Client: The target is the 3-deoxy-D-manno-octulosonate 8-phosphate phosphatase KdsC from Saccharospirillaceae.

Target sequence: MTSSDNATGARDALNLRLKAIKLVVFDVDGVLTDGRLYYSAQGEALKVFNVKDGVGIKLLHDCQVQVAIMTAKDSPMVAQRMADLGIKHYFAGVKDKRFQLDALATQEALAPAQLCFVGDDMVDLPAMSLAGVGICPADAYSLVRQAADLVTPMDGGQGVARFVCDLILMAQGKYDHAYAQSMTPQFEKNRTGTPQ

Starting minibinder: SDSDSDDSDEEKKEMLKEAKKTAKKLLKEAKKKDKSKIKEIKKQMKKAEKLLKKGKLFEGLNIMNRIANPYGDNKELRNQIKDLQAIVLVQ

A model of the two together, with the target as the first chain:
Amino acid sequence: MTSSDNATGARDALNLRLKAIKLVVFDVDGVLTDGRLYYSAQGEALKVFNVKDGVGIKLLHDCQVQVAIMTAKDSPMVAQRMADLGIKHYFAGVKDKRFQLDALATQEALAPAQLCFVGDDMVDLPAMSLAGVGICPADAYSLVRQAADLVTPMDGGQGVARFVCDLILMAQGKYDHAYAQSMTPQFEKNRTGTPQ
Amino acid sequence: SDSDSDDSDEEKKEMLKEAKKTAKKLLKEAKKKDKSKIKEIKKQMKKAEKLLKKGKLFEGLNIMNRIANPYGDNKELRNQIKDLQAIVLVQ
């Protein structure tokens, strides 16, 4: 529980920024995962994702908020997960996330202020600064937490993306509608590419 | 949109005032930074101030956002820029 700081002005300002968001960008390691790397002699052998994040991403797509992924690594496991989630904006091997974020905004005819960037490490700070809203998990590095507009209550891999999706849907007045649709069997039939 | 155009003009004038104040603060903070970056920052700030003087609020704010310190030294200034951008985008 945040100390009821009741920075109502700060909360109102963040809500206003969240209302403007049209695209959310997630880092993978330490955001969609807990940051652990599982290695074999052939390199990284597997990644562990949280199924709750897939539901959140589906709900955002249903409400016309796009999702993109930007990661420094080029991993077939990540590519497969993103395909399962129906994410069309997947950028692997990204060397400069701020540059890539700005390019994506231009490609989608959006201002960077209409993007939300979720990252956990120092390399994410330039992109988080450019984005309209920069968010990080509770276990992000201390400078990242200090710079973020919002620190999630949970650690990476523990539903961070689901929390961010819900936050945006609430700010945009779309949460109740999305929630009602997710309670029906048709939601599972209409999902794109996400195993449950 | 359904907004009254007179109210929109008054809001735009106030936002321009706030953007100009924020630009001055940003330039002050840039003067405290590494000399290797100061020349480029001053160049971009001149461009932003010229746009603000012409009433091009969003374009000026975009430049200001791009030169704000990503490491949080000027988090309050970065937030002021982002808040102004959000107001423009939501309206």
């Amino acid at each position: 529980m945040t100390s009821s700081d009741n920075a109502t002005g700060a909360r109102d300002a963040l809500n206003l920024r969240l209302k403007a968001i049209k695209l959310v960008v997630f880092d993978v390691d330490g955001v969609l995962t807990d940051g652990r790397l599982y290695y074999s002699a052939q390199g990284e052998a597997l990644k562990v994702f949280n199924v709750k994040d897939g539901v959140g991403i589906k709900l955002l797509h249903d409400c016309q908020v796009q999702v993109a992924i930007m990661t420094a690594k080029d991993s077939p496991m990540v590519a497969q997960r993103m395909a399962d989630l129906g994410i069309k904006h997947y950028f692997a091997g990204v060397k400069d996330k701020r540059f890539q974020l700005d390019a994506l905004a231009t490609q989608e005819a959006l201002a960077p202020a209409q993007l939300c960037f979720v990252g956990d490490d120092m390399v994410d700070l330039p992109a988080m600064s450019l984005a309209g809203v920069g968010i990080c998990p509770a276990d992000a590095y201390s400078l990242v937490r200090q710079a973020a507009d919002l620190v999630t209550p949970m650690d990476g891999g523990q539903g961070v993306a689901r929390f961010v999706c819900d936050l945006i849907l609430m700010a945009q007045g779309k949460y109740d509608h999305a929630y009602a649709q997710s309670m029906t069997p048709q939601f599972e039939k209409n999902r794109t590419g996400t195993p449950q | 949109s359904d907004s009254d155009s007179d109210d929109s003009d008054e809001e735009k004038k106030e936002m321009l005032k706030e953007a100009k104040k924020t630009a001055k603060k940003l330039l002050k903070e840039a003067k405290k930074k590494d000399k290797s970056k100061i020349k480029e920052i001053k160049k971009q700030m001149k461009k932003a101030e010229k746009l603000l003087k012409k009433g091009k609020l969003f374009e000026g704010l975009n430049i200001m956002n791009r030169i704000a310190n990503p490491y949080g030294d000027n988090k309050e200034l970065r937030n002021q820029i982002k808040d102004l951008q959000a107001i423009v985008l939501v309206q």

Consultant: All structures and outcomes here are computed rather than measured, with each design judged at its predicted interface.

Client: The first mutant makes the replacements K75L and D83L in the binder. What happens?

Consultant: Predicted binding is reduced. Both sit on binder helix 4, where K75 hydrogen bonds to the backbone of target Q146 and A148, and D83 forms a salt bridge with target R17. Leucine side chains can do neither, and the mutant has no reliable placement, though either replacement could be responsible. The starting design remains the incumbent, our best so far.

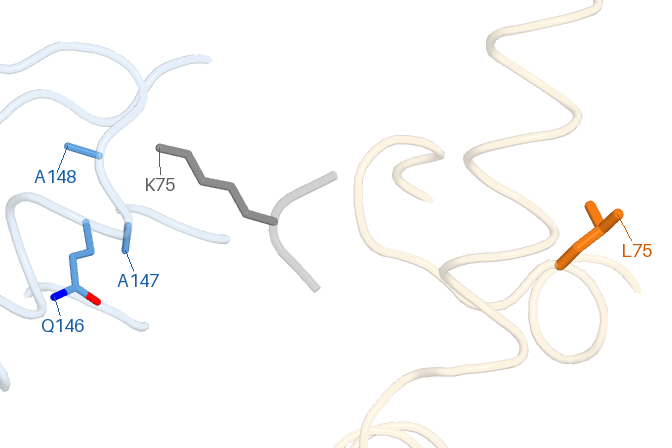
Binder K75L overlaid on the earlier pose near target Q146, A147 and A148, with the old side chain gray, the new one orange and target residues blue. The close-ups each come from a single predicted structure, whose polar contacts are dashed; a bond that most other predictions lack is treated as absent in the text.

Client: What about L89N, further along that helix?

Consultant: It reduces predicted binding. Binder L89 rests against target A20, A113 and Q114, whereas the mutant's position is uncertain. Asparagine is roughly similar in shape but polar, which suggests that this spot favors a hydrophobic side chain.

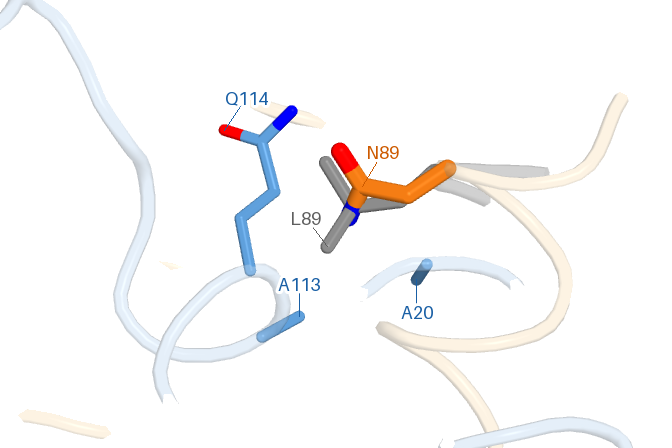
Binder L89N beside target A20, A113 and Q114.

Client: How do A86Q and I87L fare together?

Consultant: Predicted binding is reduced. On binder helix 4, A86 lies against target L16 and R17, and I87 also touches that leucine. No dependable pose emerges for the mutant. Glutamine may crowd a space suited to alanine, but the altered branching at 87 could also matter.

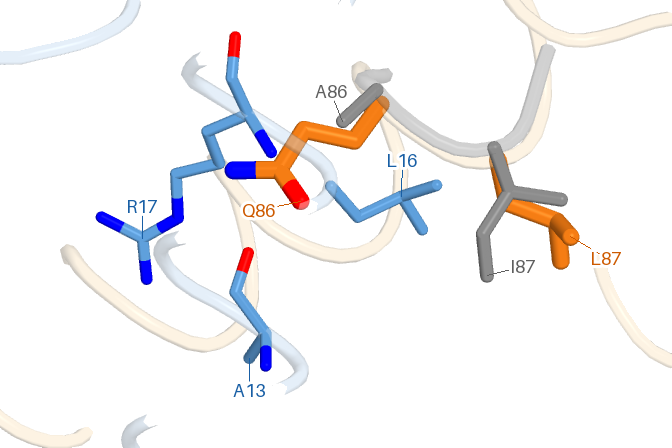
Binder A86Q and I87L overlaid on the earlier pose, near target A13, L16 and R17.

Client: And R66F with I67M, on binder helix 3?

Consultant: This pair reduces predicted binding. Binder R66 forms a salt bridge with target D102, and its backbone hydrogen bonds to target R98; binder I67 has no consistent contact. The mutant cannot be placed with confidence. Losing the charge pair is a plausible cause, although the methionine's effect cannot be separated.

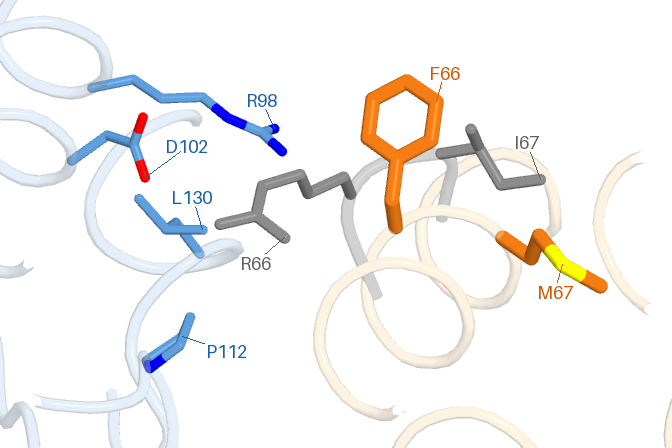
Binder R66F and I67M with target R98, D102, P112 and L130.

Client: What does I38V do on binder helix 2?

Consultant: Predicted binding is improved, and this mutant becomes the incumbent. Neither isoleucine nor the smaller valine steadily touches the target. Elsewhere, binder R78 loses its hydrogen bond to the backbone of target A147, while binder K82 loses its salt bridge with target D149 and sits near the like charge of target R17. These contacts do not explain the gain.

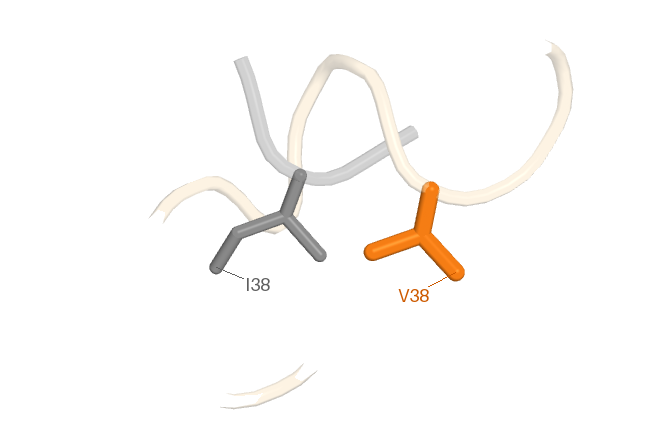
Binder I38V, with no target residue near enough to draw.

Client: With V38 in place, what comes of F58L and N69S?

Consultant: They improve predicted binding, so both join the incumbent. On binder helix 3, F58 touched target A111, a contact that L58 gives up. Binder N69 only grazed target S129, while S69 settles against target S129 and L130. The shorter polar side chain may fit this surface better, but neither replacement is tested alone.

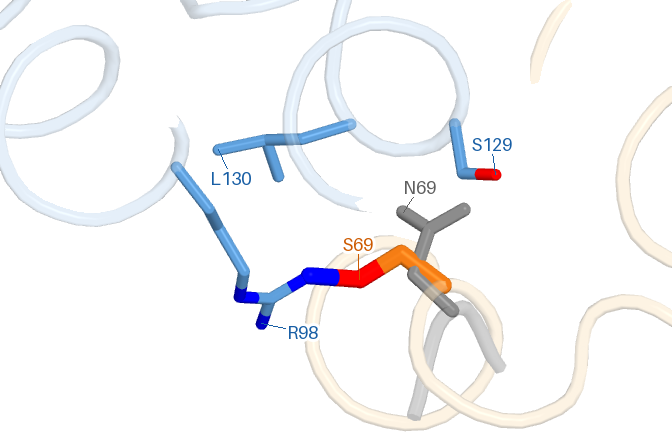
Binder N69S near target R98, S129 and L130.

Client: How about D83A with V90L?

Consultant: Predicted binding is sharply reduced. Alanine removes the charge that binder D83 offers target R17. Binder V90, in the loop after helix 4, nestles against target L16, K19 and A20, where leucine might be too long. With no trustworthy pose for the mutant, both explanations remain tentative.

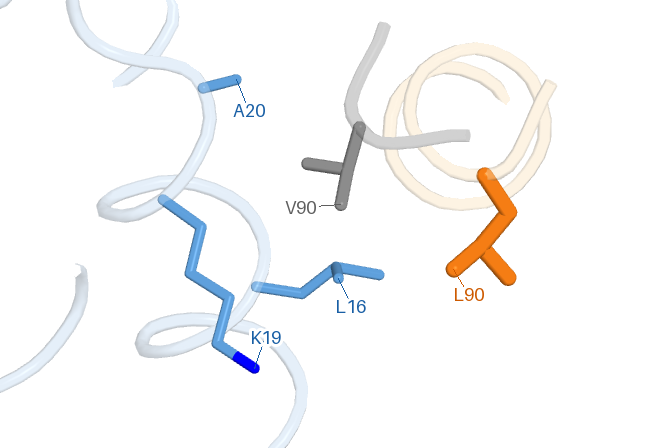
Binder V90L overlaid on the earlier pose, by target L16, K19 and A20.

Client: What if the charge is reversed with K82E?

Consultant: That greatly reduces predicted binding. From helix 4, binder K82 contacts target R17 and G132 and hydrogen bonds to the backbone of target M128, S129 and A131. Glutamate might seem a natural partner for the arginine, yet the mutant finds no clear pose. Lysine probably donates hydrogen bonds to backbone carbonyl oxygens, which a carboxylate would repel.

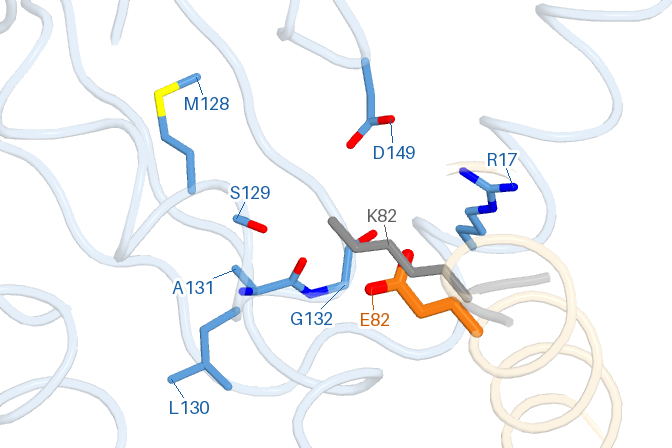
Binder K82E among target R17, M128 through G132, and D149.

Client: And A86P?

Consultant: Predicted binding is heavily reduced. The fit of binder A86 against target L16 and R17 gives way to an uncertain arrangement. Proline lacks the backbone amide hydrogen that a helix uses, so it may distort helix 4 just where it meets the target.

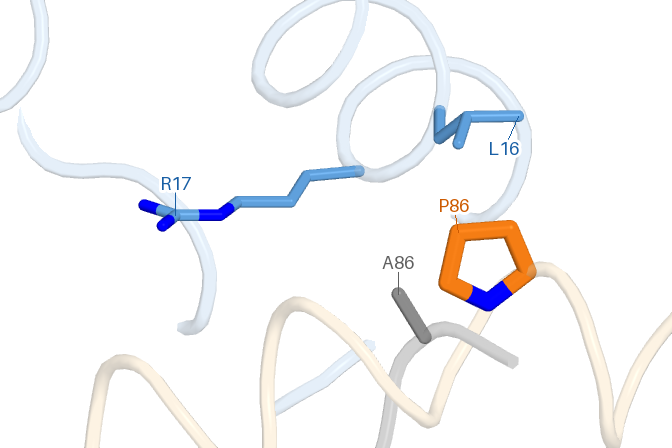
Binder A86P next to target L16 and R17.

Client: What is the result for K82L?

Consultant: Predicted binding is reduced, though less than with glutamate. Binder L82 touches target P112, A113 and G132 but lacks lysine's hydrogen bonds to the target backbone. Binder N65 gains contact with target P112, and binder K75 bonds to the backbone of target A147. Meanwhile, target R17 loses its hydrogen bond with binder N79 and lies near the positive binder R78. The new packing apparently cannot make up for the polar losses.

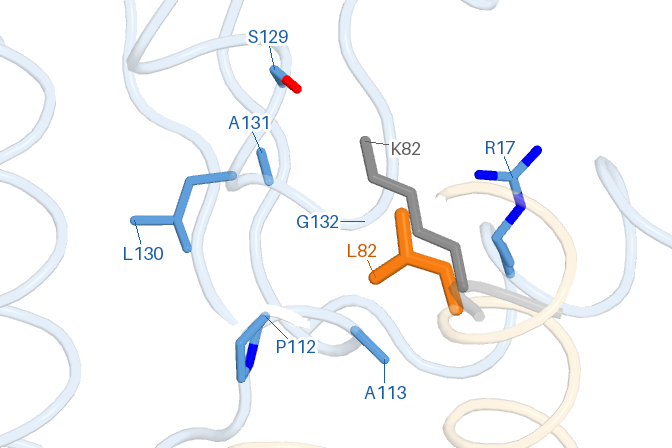
Binder K82L with target R17, P112, A113 and S129 through G132.

Client: Suppose D83L is combined with L89A?

Consultant: The reduction in predicted binding is large. Binder L83 trades the salt bridge for packing against target A13, L16 and R17, while binder A89 loses target A20 and only brushes target A113 and Q114. The binder also shifts, breaking the bonds from its N65 to target L130 and from its R66 to target R98 and D102. Changes on helix 4 thus seem able to unseat helix 3.

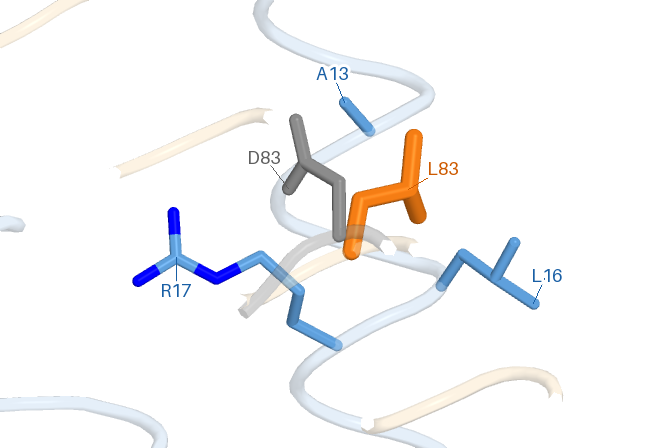
Binder D83L beside target A13, L16 and R17.

Client: What happens with S69D plus K82L?

Consultant: Predicted binding is severely reduced. Binder S69 lay against target S129 and L130, and binder K82 bonded to the backbone of that same stretch; the mutant has no convincing placement. Since K82L alone costs less, aspartate appears to add harm in this setting, perhaps by pressing a charge against the target's leucine.

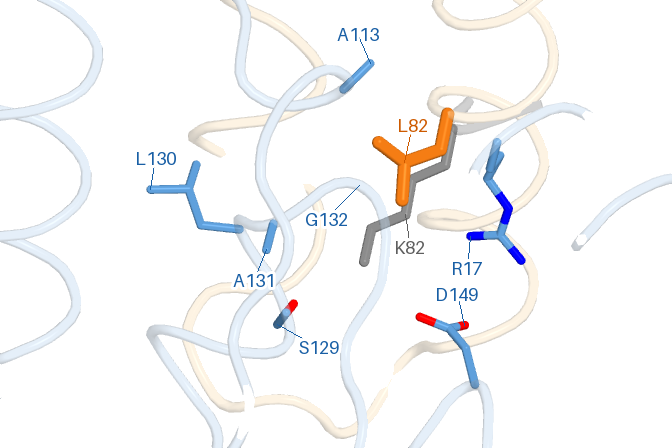
Binder K82L in the double mutant, near target R17, A113, S129 through G132, and D149.

Client: How does R78M compare with the incumbent?

Consultant: Its predicted binding is much reduced. Binder R78, on helix 4, leans on target S129, and with methionine the pose is unresolved. Arginine's charge or reach may matter, but that modest contact does not account for so large a loss.

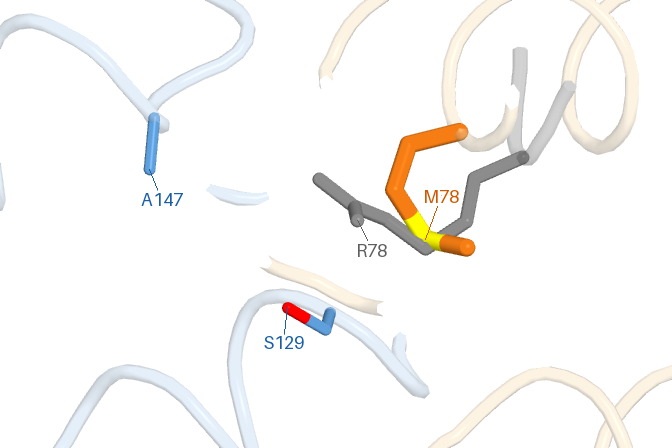
Binder R78M overlaid on the earlier pose, near target S129 and A147.

Client: And the pair N62Y and N79D?

Consultant: Together they strongly reduce predicted binding. Binder N62, on helix 3, scarcely reaches target A111, while binder N79, on helix 4, hydrogen bonds to target R17. Aspartate could in principle pair with that arginine, but no credible pose results. Tyrosine's bulk or the added charge could be at fault.

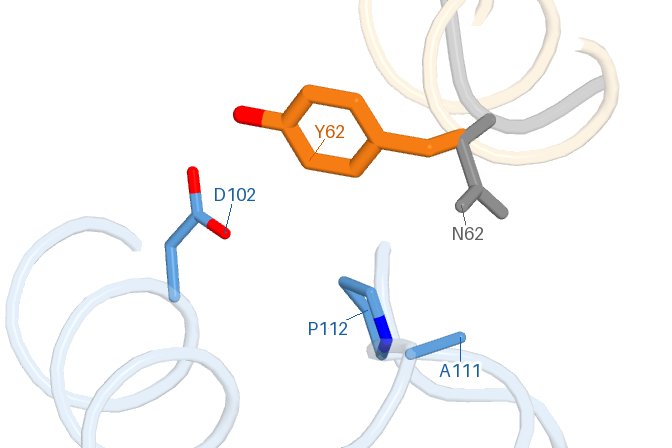
Binder N62Y overlaid on the earlier pose, with target D102, A111 and P112.

Client: What about K82S with A86Q?

Consultant: Predicted binding is greatly reduced. Serine is probably too short to reach the target backbone as binder K82 does, and glutamine may crowd target L16 and R17 where binder A86 fitted. The mutant's placement is too uncertain to check either idea.

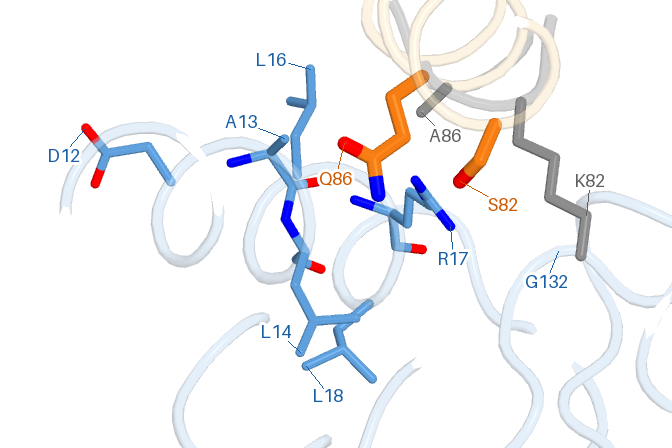
Binder K82S and A86Q overlaid on the earlier pose, near target residues including A13, L16, R17 and G132.

Client: And K82Q with A86Y at those same positions?

Consultant: Here too, predicted binding is steeply reduced. Glutamine can donate hydrogen bonds but brings no positive charge to the target backbone around S129, and tyrosine puts a large ring where alanine met target L16 and R17. Either could explain why no firm pose appears.

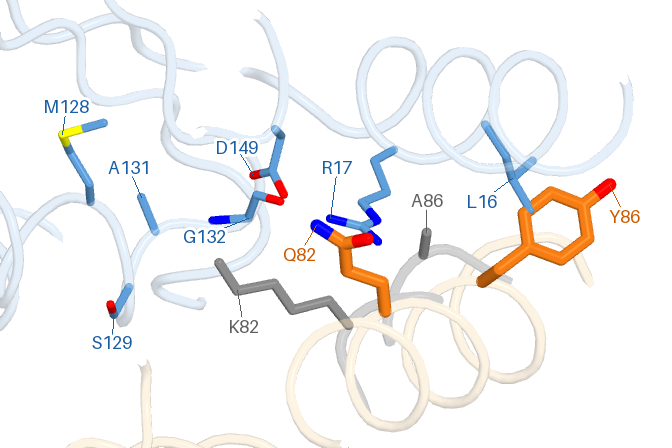
Binder K82Q and A86Y with target L16, R17, M128, S129, A131, G132 and D149.

Client: What do D7L and G72I, both in binder loops, do?

Consultant: Predicted binding is greatly improved, making this mutant the incumbent. Binder G72 had no lasting target contact, whereas I72 meets target L125. Binder position 7 makes no steady contact before or after, and binder K82 loses its bond to the backbone of target M128. The new hydrophobic contact is a likely contributor, but a role for D7L cannot be excluded.

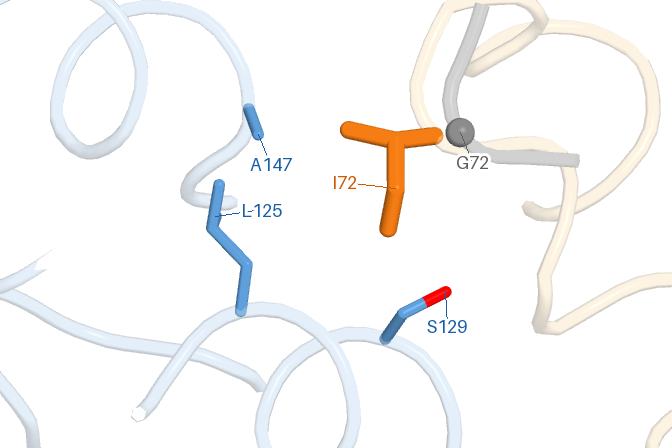
Binder G72I near target L125, S129 and A147.

Client: Which design is best overall?

Consultant: The one carrying D7L, I38V, F58L, N69S and G72I, whose predicted binding is greatly improved over the start, with a confidently modelled interface.

Final sequence: SDSDSDLSDEEKKEMLKEAKKTAKKLLKEAKKKDKSKVKEIKKQMKKAEKLLKKGKLLEGLNIMNRIASPYIDNKELRNQIKDLQAIVLVQ

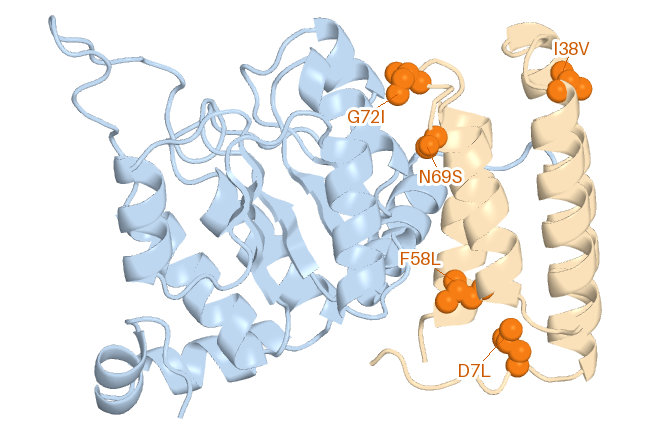
The whole final complex, with the target pale blue, the binder pale orange and side chains that differ from the start as orange spheres.

Client: So what does this target want from a binder?

Consultant: On binder helix 4, the predictions favor a polar stretch followed by a hydrophobic one. Lysine at 82 bonds to the backbone of target S129 and A131, and outperforms both glutamate and leucine despite the nearby target R17. That arginine is met by binder N79 and D83, while binder K75 reaches the backbone of target Q146 and A148. Arginine is preferred to methionine at 78. Further along, the binder's small A86 and hydrophobic L89 and V90 cover the target patch around L16, A20 and A113.

On binder helix 3, the favored design has N65 bonding to the backbone of target L130, a positive R66 paired with target D102, and a small polar S69 hydrogen bonding to target R98 and, through its backbone, target S129. In the following loop, a hydrophobic I72 covers target L125.

The predictions argue against proline at binder position 86, polar asparagine at 89, and giving up the positive side chains at 78 or 82. Less firmly, because the evidence comes from paired replacements, they disfavor bulk at 86, aspartate at 69, and removing the charge at 66 or 83.